The target is nitrate reductase from Mycobacteriaceae.

Target sequence: MQHRTVWQGSALLLKRPDERFPARLATVEEMLGHLDAGFAILLGRTTAALRNLDTGAAVLDHTHTFGRRKHCSLLLTHWIADDNRERAVHRQAFVDAYRAGGVPPPAGVMPDHLAAVLEFAAHVDPEGGRQLLVEHRVPIAALQRALSDAGSPYAHAVAAVCATLPEVGAEEVRSVPGSGAAAETVGTQHVHLDVPPN

Starting nanobody, numbered sequentially along the chain: QVQLVESGGGMVQPGGSLRLSCAASGFTFSDFGMSWVRRAPGKGPEWVSVILGLFGTMSYADSVEGRFTISRDNAKNTLYLQMNSLKPEDTALYYCARNRPGSGRGSDYWGQGTQVTVSS

Structure prediction before any mutation:
């Protein structure tokens, strides 16, 4: 299935690099051969850019992009609420979805981490995982916009995820917490071009 | 080129324990979910357990939950199944399988299996 392959490929790219990172990129490159051109181009752009970094540089880039940049969190509830108590309430939806899929929440990572949700959707419960992704499509689009504004190659991988989900208007993206990024992210050419809406 | 080689099977009495191992080669082990599947005499394949590659999420069939523990050692490219409180109905040929990325519980490569026999 195209969408589940996109979700898993994006999850592989979004996970913090470690010593196995070059082999991870090779796995994603192999997966591209099974994707329609629009998805393959988007994931391929992220993969190619990351291959230009040695592993140490890739770790630093990932940490700077997602760990130190206020507006690029991989934790989806950070786009919904600024208050930790409110975030905990919203995280319960993720915990409930994992349990409904017959698994505990992933260990060692917050339940709302986008890569963990993508792996769950690709491998455990595609229907439940898709529902989580659709319910959070505005936070995901906001993340994509912030990454694009920052010039991060990760923007392309998140755009591929967005392309598996119903479209989000620029006004909706601008209304999320942390949306201080440039208003024109949705207008950055052709993230809509060849990727099917369904 | 992908190879999965199971070991650790044998004969054991009810209530006993066994630990199965699966040596993996020819692919980047840590990137893939891995499964145990069993085939009892006269029956079709039955999924037993899975451990996912990225975040290590583990899931079990109802028939083994609480008794079996799946684990992996990515440094040794090895998958394990610890089987405790074994019952005669656990008698089967146990296969190690690599999950196909994005295919749910679908698998693309299998080992040749290791026999587990539980009898008095």
């Amino acid at each position: 299935m195209q969408h589940r392959t996109v979700w898993q490929g994006s999850a592989l790219l979004l996970k913090r690099p470690d010593e196995r990172f070059p082999a991870r990129l090779a796995t994603v490159e192999e997966m591209l051969g099974h994707l329609d051109a629009g998805f393959a181009i988007l994931l391929g752009r992220t993969t190619a850019a990351l291959r230009n970094l040695d592993t140490g540089a890739a770790v630093l880039d990932h940490t700077h992009t997602f760990g130190r940049r206020k507006h690029c969190s991989l934790l989806l509830t950070h786009w919904i609420a600024d208050d930790n108590r409110e975030r905990a309430v919203h995280r319960q939806a993720f915990v409930d979805a994992y349990r409904a899929g017959g698994v505990p929440p992933p260990a060692g990572v917050m339940p709302d981490h986008l890569a963990a949700v993508l792996e769950f959707a690709a491998h455990v419960d595609p229907e439940g995982g898709r529902q989580l992704l659709v319910e959070h499509r505005v936070p995901i689009a906001a993340l994509q916009r912030a990454l694009s504004d920052a010039g991060s190659p990760y923007a392309h991988a998140v755009a591929a995820v967005c392309a598996t989900l119903p479209e989000v208007g620029a006004e909706e993206v601008r209304s999320v917490p942390g949306s201080g990024a440039a208003a024109e992210t949705v207008g950055t050419q052709h993230v809509h071009l060849d990727v099917p809406p369904n | 080129q992908v190879q999965l080689v199971e070991s650790g099977g044998g004969m054991v009495q009810p209530g006993g324990s066994l630990r199965l191992s699966c040596a993996a080669s020819g692919f980047t082990f840590s990137d893939f979910g891995m499964s145990w599947v069993r085939r009892a005499p006269g029956k079709g394949p039955e999924w037993v357990s899975v451990i996912l590659g990225l975040f290590g999420t583990m899931s079990y069939a109802d028939s083994v939950e609480g008794r079996f523990t799946i684990s992996r050692d990515n440094a040794k490219n090895t998958l394990y199944l610890q089987m405790n409180s074994l019952k005669p109905e656990d008698t089967a040929l146990y296969y190690c399988a690599r999950n196909r990325p994005g295919s749910g519980r679908g698998s693309d490569y299998w080992g040749q299996g290791t026999q587990v026999t539980v009898s008095s």

All structures and outcomes here come from computational prediction, and none has been confirmed by experiment.

What does Gly104Asn, in the binder's CDR3, do to the starting design?

Predicted affinity is essentially unchanged, so the starting design remains the current lead. The glycine forms backbone hydrogen bonds with target Ala122 and His123. Asparagine gives these up and only grazes the target's Arg4, Ala122, His123, Val124 and Pro126, while the backbone of binder Ser103 gains a hydrogen bond to His123. The new bond may offset what is lost.

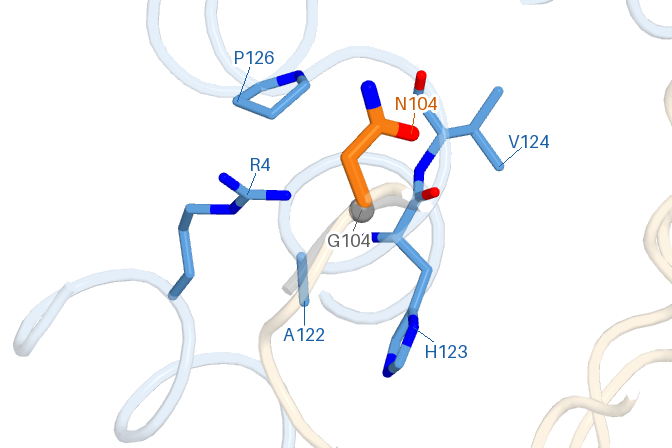
Gly104Asn, with the old residue in gray, the new one in orange and target Arg4, Ala122, His123, Val124 and Pro126 in blue. The close-ups each come from a single predicted structure, whose polar contacts are dashed; the text follows the consensus of the predictions, so the two can differ.

How does the binder respond to Gly102Tyr, two residues earlier in the same loop?

It is predicted to bind far more weakly, and the glycine stays. In the current lead, the backbone of Gly102 hydrogen-bonds to target His123. The tyrosine variant cannot be placed reliably on the target, so its contacts are unknown. The loop may need the close approach or the unusual backbone angles that glycine allows.

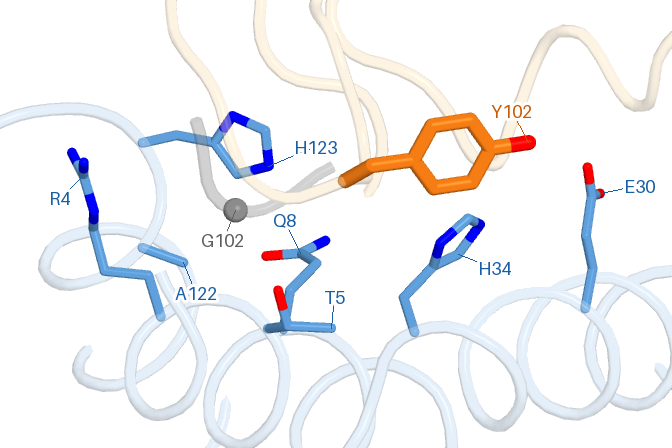
Gly102Tyr laid onto the earlier design's pose, with target residues including Arg4, Gln8 and His123.

What happens with Leu54Phe in CDR2?

Predicted affinity is much lower, and the substitution is dropped. The leucine nestles against target Ala11, Leu12, Lys15 and Glu119, and its backbone hydrogen-bonds to the last two. No dependable bound arrangement emerges with phenylalanine. Both side chains are hydrophobic, which suggests that the difficulty lies in the size and flat shape of the ring.

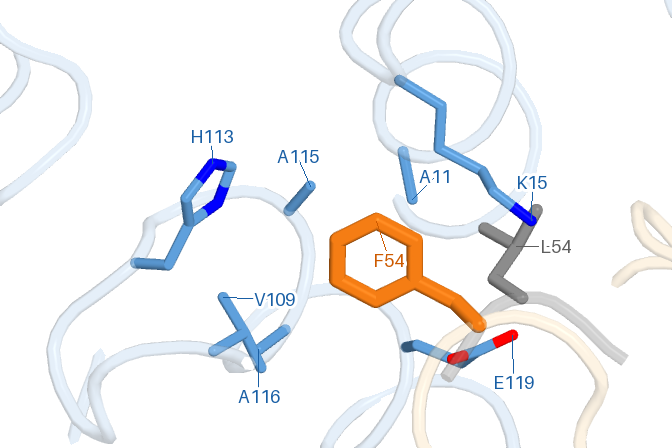
Leu54Phe, with target residues including Ala11, Lys15 and Glu119.

How does Asp31Gln, in CDR1, compare with the current lead?

It is predicted to impair binding severely, so aspartate is retained. Asp31 rests against target Arg24, whereas the glutamine variant has no trustworthy placement. Glutamine is longer and uncharged, and losing a negative charge beside the positive arginine is a plausible cost, though this trial cannot separate charge from length.

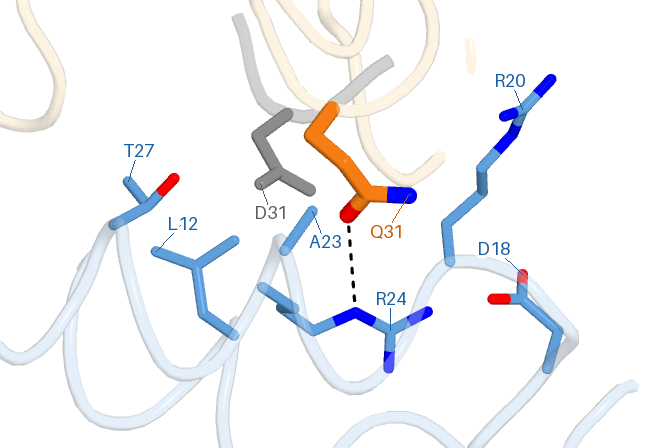
Asp31Gln, with target residues including Leu12, Arg24 and Thr27.

What follows from Leu52Asn in CDR2?

This variant is predicted to bind much more weakly and is set aside. Leu52 lies against target Glu119, His123 and Val124, all in one helical stretch. With asparagine, the position of the binder becomes uncertain. A shorter, polar side chain probably cannot replace the nonpolar cover that leucine gives this surface.

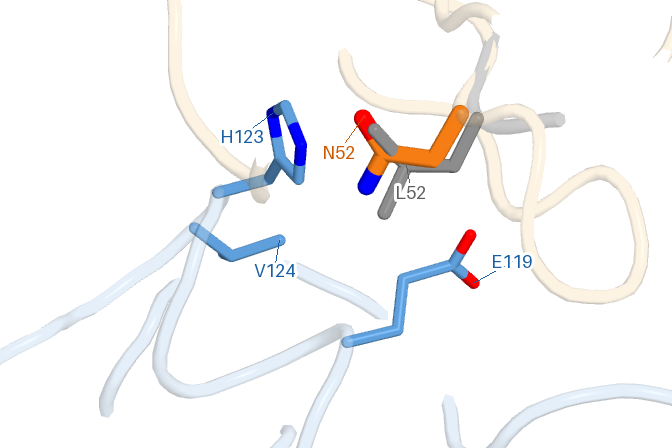
Leu52Asn laid onto the earlier design's pose, with target Glu119, His123 and Val124.

What is the effect of Gly104Ile in CDR3?

Predicted affinity is higher, and this variant becomes the current lead. The glycine's backbone bonds to target Ala122 and His123 give way to isoleucine packing against Arg4, His123, Val124 and Pro126. Elsewhere, binder Ser103 gains a backbone hydrogen bond to target His123, and binder Phe55 loses its packing against target Lys15.

Asparagine at position 104 also brings the Ser103 bond, with no net benefit. The likelier source of the gain is therefore the branched, nonpolar side chain, which settles onto a partly hydrophobic patch that asparagine only skims.

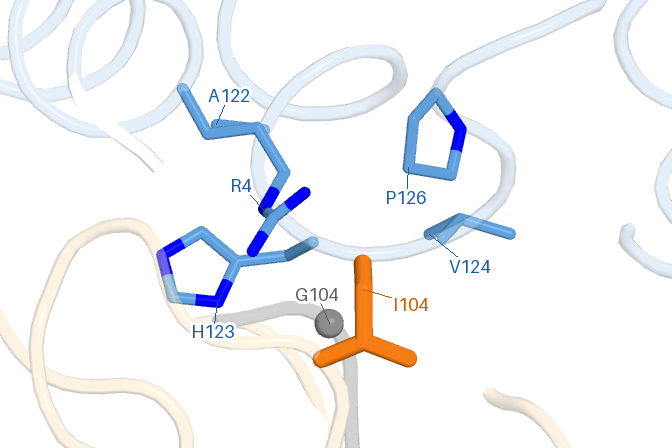
Gly104Ile, with target Arg4, Ala122, His123, Val124 and Pro126.

With Ile104 in place, what does Met58Thr in CDR2 do?

Predicted binding stays about the same, and the current lead keeps its methionine. Met58 only brushes target Val103 and Pro104, and threonine has a similarly faint contact with Val103 alone. Neither side chain appears to contribute much at this edge of the interface.

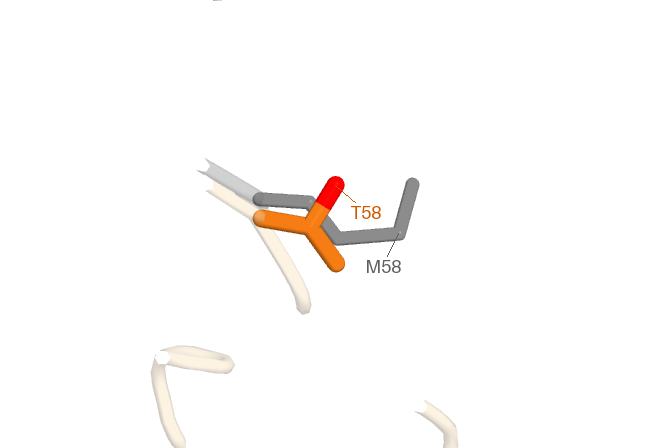
Met58Thr, with no target residue close enough to be drawn.

How does Asn99Trp, near the start of CDR3, fare?

It is predicted to bind far more weakly and is not kept. Asn99 makes only glancing contact with target His123, yet the tryptophan variant yields no reliable complex. So slight a contact does not explain so large a loss. The bulky ring may crowd the interface or alter the shape of the loop.

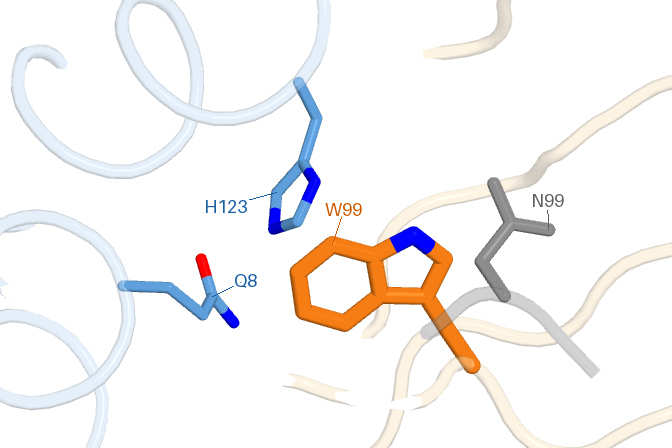
Asn99Trp, with target Gln8 and His123.

What does Gly102Gln in CDR3 do to the current lead?

Predicted affinity falls sharply, and the lead is unchanged. In this design, the Gly102 backbone hydrogen-bonds to both Arg4 and His123 of the target. With glutamine, the binder has no well-defined position. Glutamine is slimmer and more flexible than tyrosine, so the problem here seems to extend beyond aromatic bulk.

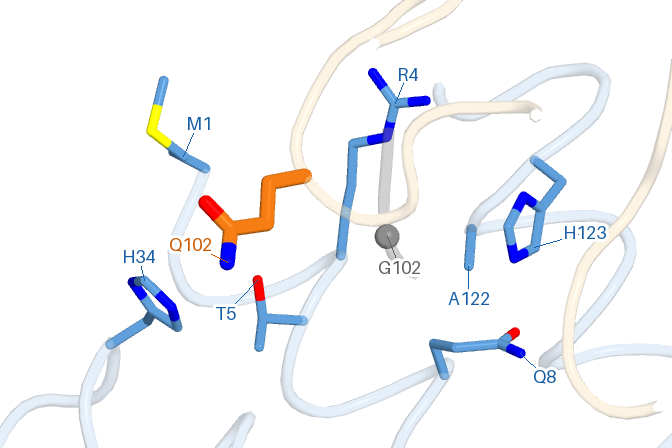
Gly102Gln, with target residues including Arg4, Thr5, Gln8 and His123.

What comes of Ser107Phe, further along CDR3?

The variant is predicted to bind more tightly and becomes the current lead, carrying both Ile104 and Phe107. Neither serine nor phenylalanine makes a lasting contact with the target, so contacts do not account for the gain. An influence on the conformation of CDR3 is possible, but remains conjecture.

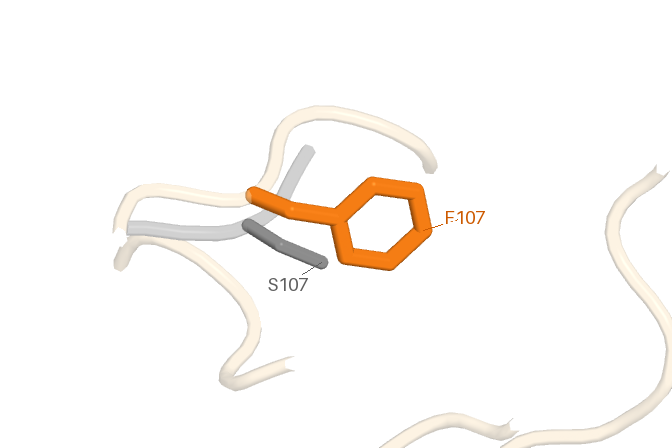
Ser107Phe, with no target residue near enough to be shown.

How does Gly102Ser in CDR3 affect this design?

It is predicted to impair binding greatly, and glycine is again retained. The lead has backbone bonds from Gly102 to target Arg4 and His123, while the serine variant cannot be positioned with any certainty. Large, medium and small side chains all give the same result, which points to a need for glycine itself, either for its backbone freedom or because there is no room for a side chain.

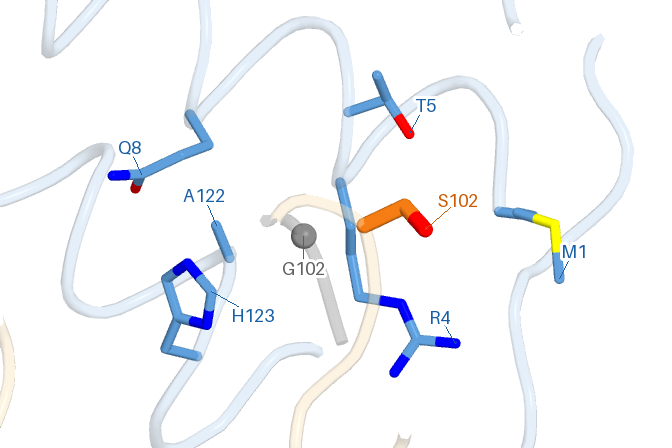
Gly102Ser, with target residues including Arg4, Ala122 and His123.

What is the result of Gly53Ala in CDR2?

Predicted affinity is much higher, and Ala53 joins Ile104 and Phe107 in the current lead. The glycine hardly meets target Glu119, whereas the alanine backbone hydrogen-bonds to it. In CDR1, binder Asp31 gains both packing and a hydrogen bond with target Thr27. Packing is lost between binder Thr28 and target Arg20, and between binder Phe55 and target Glu119.

Alanine restricts the backbone more than glycine does and may hold CDR2 in a shape suited to Glu119. The changes in CDR1 suggest that the binder also settles a little differently on the target.

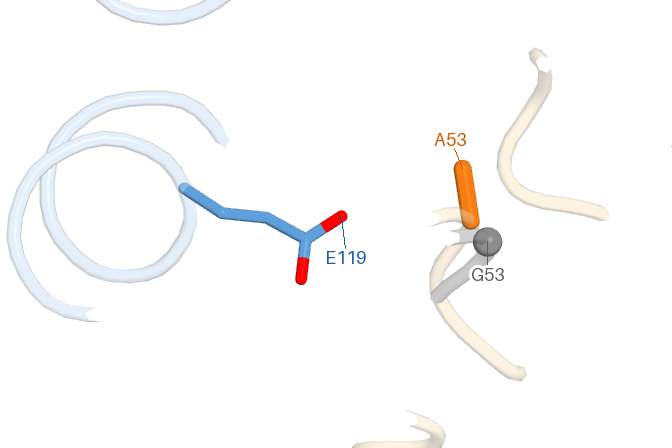
Gly53Ala, with target Glu119.

Where does Ser30Ile, in CDR1, leave the binder?

It is predicted to bind more weakly, so serine stays. Ser30 has only a light contact with target Arg20, and isoleucine packs against that residue. The added contact does not explain the loss. One possibility is that a small polar group suits the surroundings of this charged loop residue better than a branched hydrophobic one.

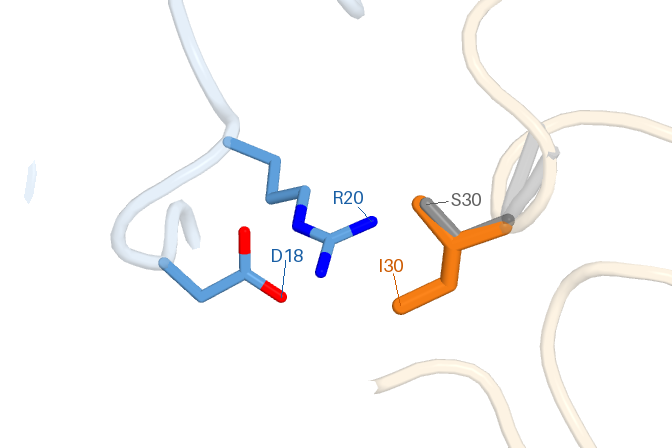
Ser30Ile, with target Asp18 and Arg20.

What does Leu54Phe do now that its CDR2 neighbor is Ala53?

Predicted affinity is once more far lower, and leucine is kept. Leu54 still sits against target Ala11, Leu12, Lys15 and Glu119, with backbone bonds to Lys15 and Glu119, and phenylalanine again leaves the complex unresolved. The same outcome in two backgrounds strengthens the inference that this site is selective about side-chain shape.

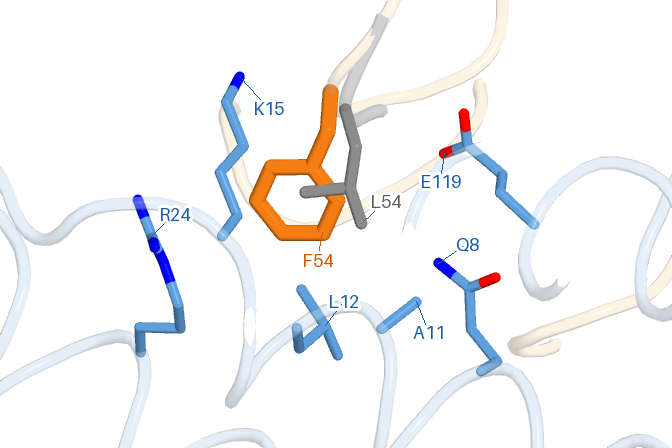
Leu54Phe laid onto the earlier design's pose, with target residues including Ala11, Leu12, Lys15 and Glu119.

How does Pro101Glu in CDR3 compare with the current lead?

The variant is predicted to bind much more weakly and is discarded. Pro101 makes a nonpolar contact with target Met31, and no reliable placement is found with glutamate. The substitution brings a charge toward a hydrophobic side chain and removes proline's constraint on the backbone. Either could be costly.

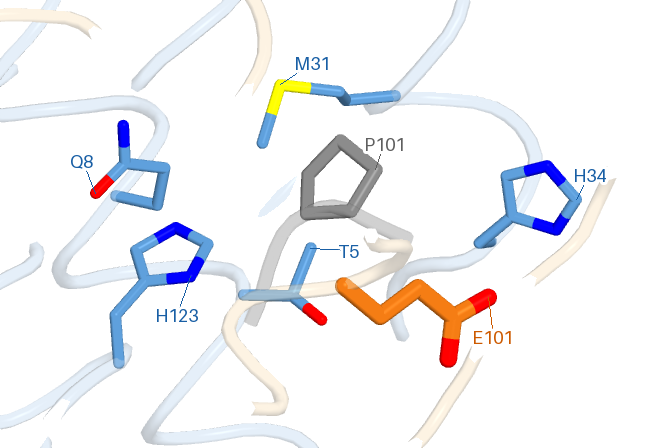
Pro101Glu, with target Thr5, Gln8, Met31, His34 and His123.

And what of Pro101Gly at the same position?

It too is predicted to impair binding severely, so proline remains. Glycine has no side chain to take over the contact with target Met31, and the bound arrangement is again uncertain. Since glycine is neutral and tiny, charge and bulk cannot explain both results. The proline ring probably matters for its packing, its rigidity or both.

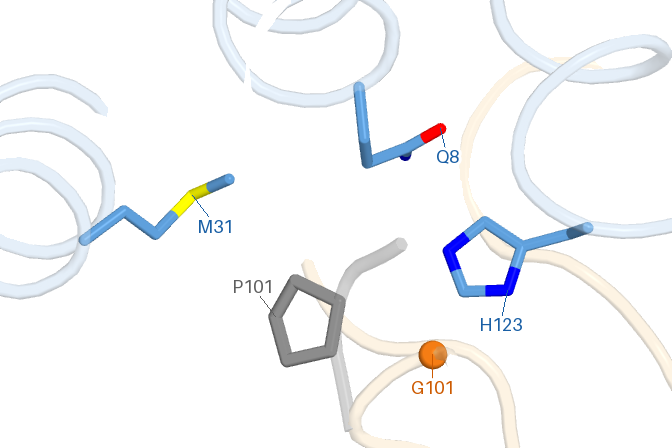
Pro101Gly laid onto the earlier design's pose, with target Gln8, Met31 and His123.

The best design in the series is Gly53Ala/Gly104Ile/Ser107Phe. It is predicted to bind far more tightly than the starting design, and its interface is modelled with confidence.

Final sequence: QVQLVESGGGMVQPGGSLRLSCAASGFTFSDFGMSWVRRAPGKGPEWVSVILALFGTMSYADSVEGRFTISRDNAKNTLYLQMNSLKPEDTALYYCARNRPGSIRGFDYWGQGTQVTVSS

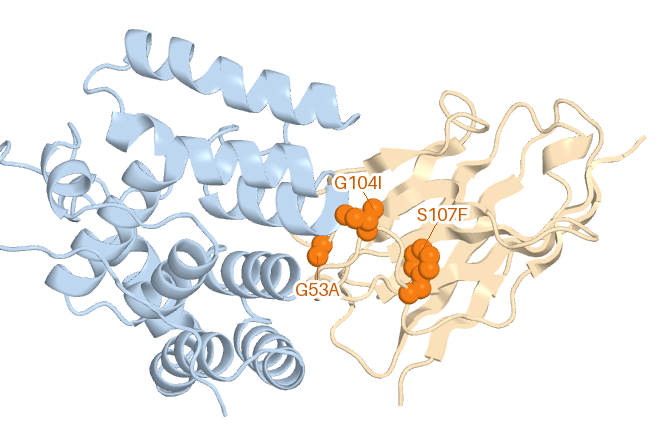
The whole final complex, with the target in pale blue, the binder in pale orange and the side chains of Gly53Ala/Gly104Ile/Ser107Phe as orange spheres.

Against this target, the predictions favor a hydrophobic CDR2 whose backbone hydrogen-bonds to target Glu119 from positions 53, 54 and 55. Alanine is strongly preferred to glycine at 53. Leucine suits both position 52, against target Glu119 and His123, and position 54, against Ala11, Leu12 and Lys15. Binder Phe55 covers target Lys15, Pro106, Val109, Ala115 and Ala116 in the final complex, and binder Thr57 meets target Val103, although neither position is varied here.

In CDR3, they favor proline at 101 against target Met31, glycine at 102 with its backbone bonded to target Arg4 and His123, and a nonpolar side chain such as isoleucine at 104 against target His123, Val124 and Pro126. Binder Ser103 adds a backbone bond to His123, and Phe107 helps without steady contact. In CDR1, aspartate is favored at 31, where it ends up forming a salt bridge with target Arg24 and a hydrogen bond with Thr27. Nearby, binder Thr28 and Phe32 rest on target Ala23 and Thr27, respectively.

The predictions argue against adding a side chain at binder position 102, replacing Pro101, or introducing phenylalanine at 54, tryptophan at 99, asparagine at 52, glutamine at 31 or, less strongly, isoleucine at 30. They favor nonpolar groups that fit their particular site while preserving backbone hydrogen bonding to target Glu119 and His123.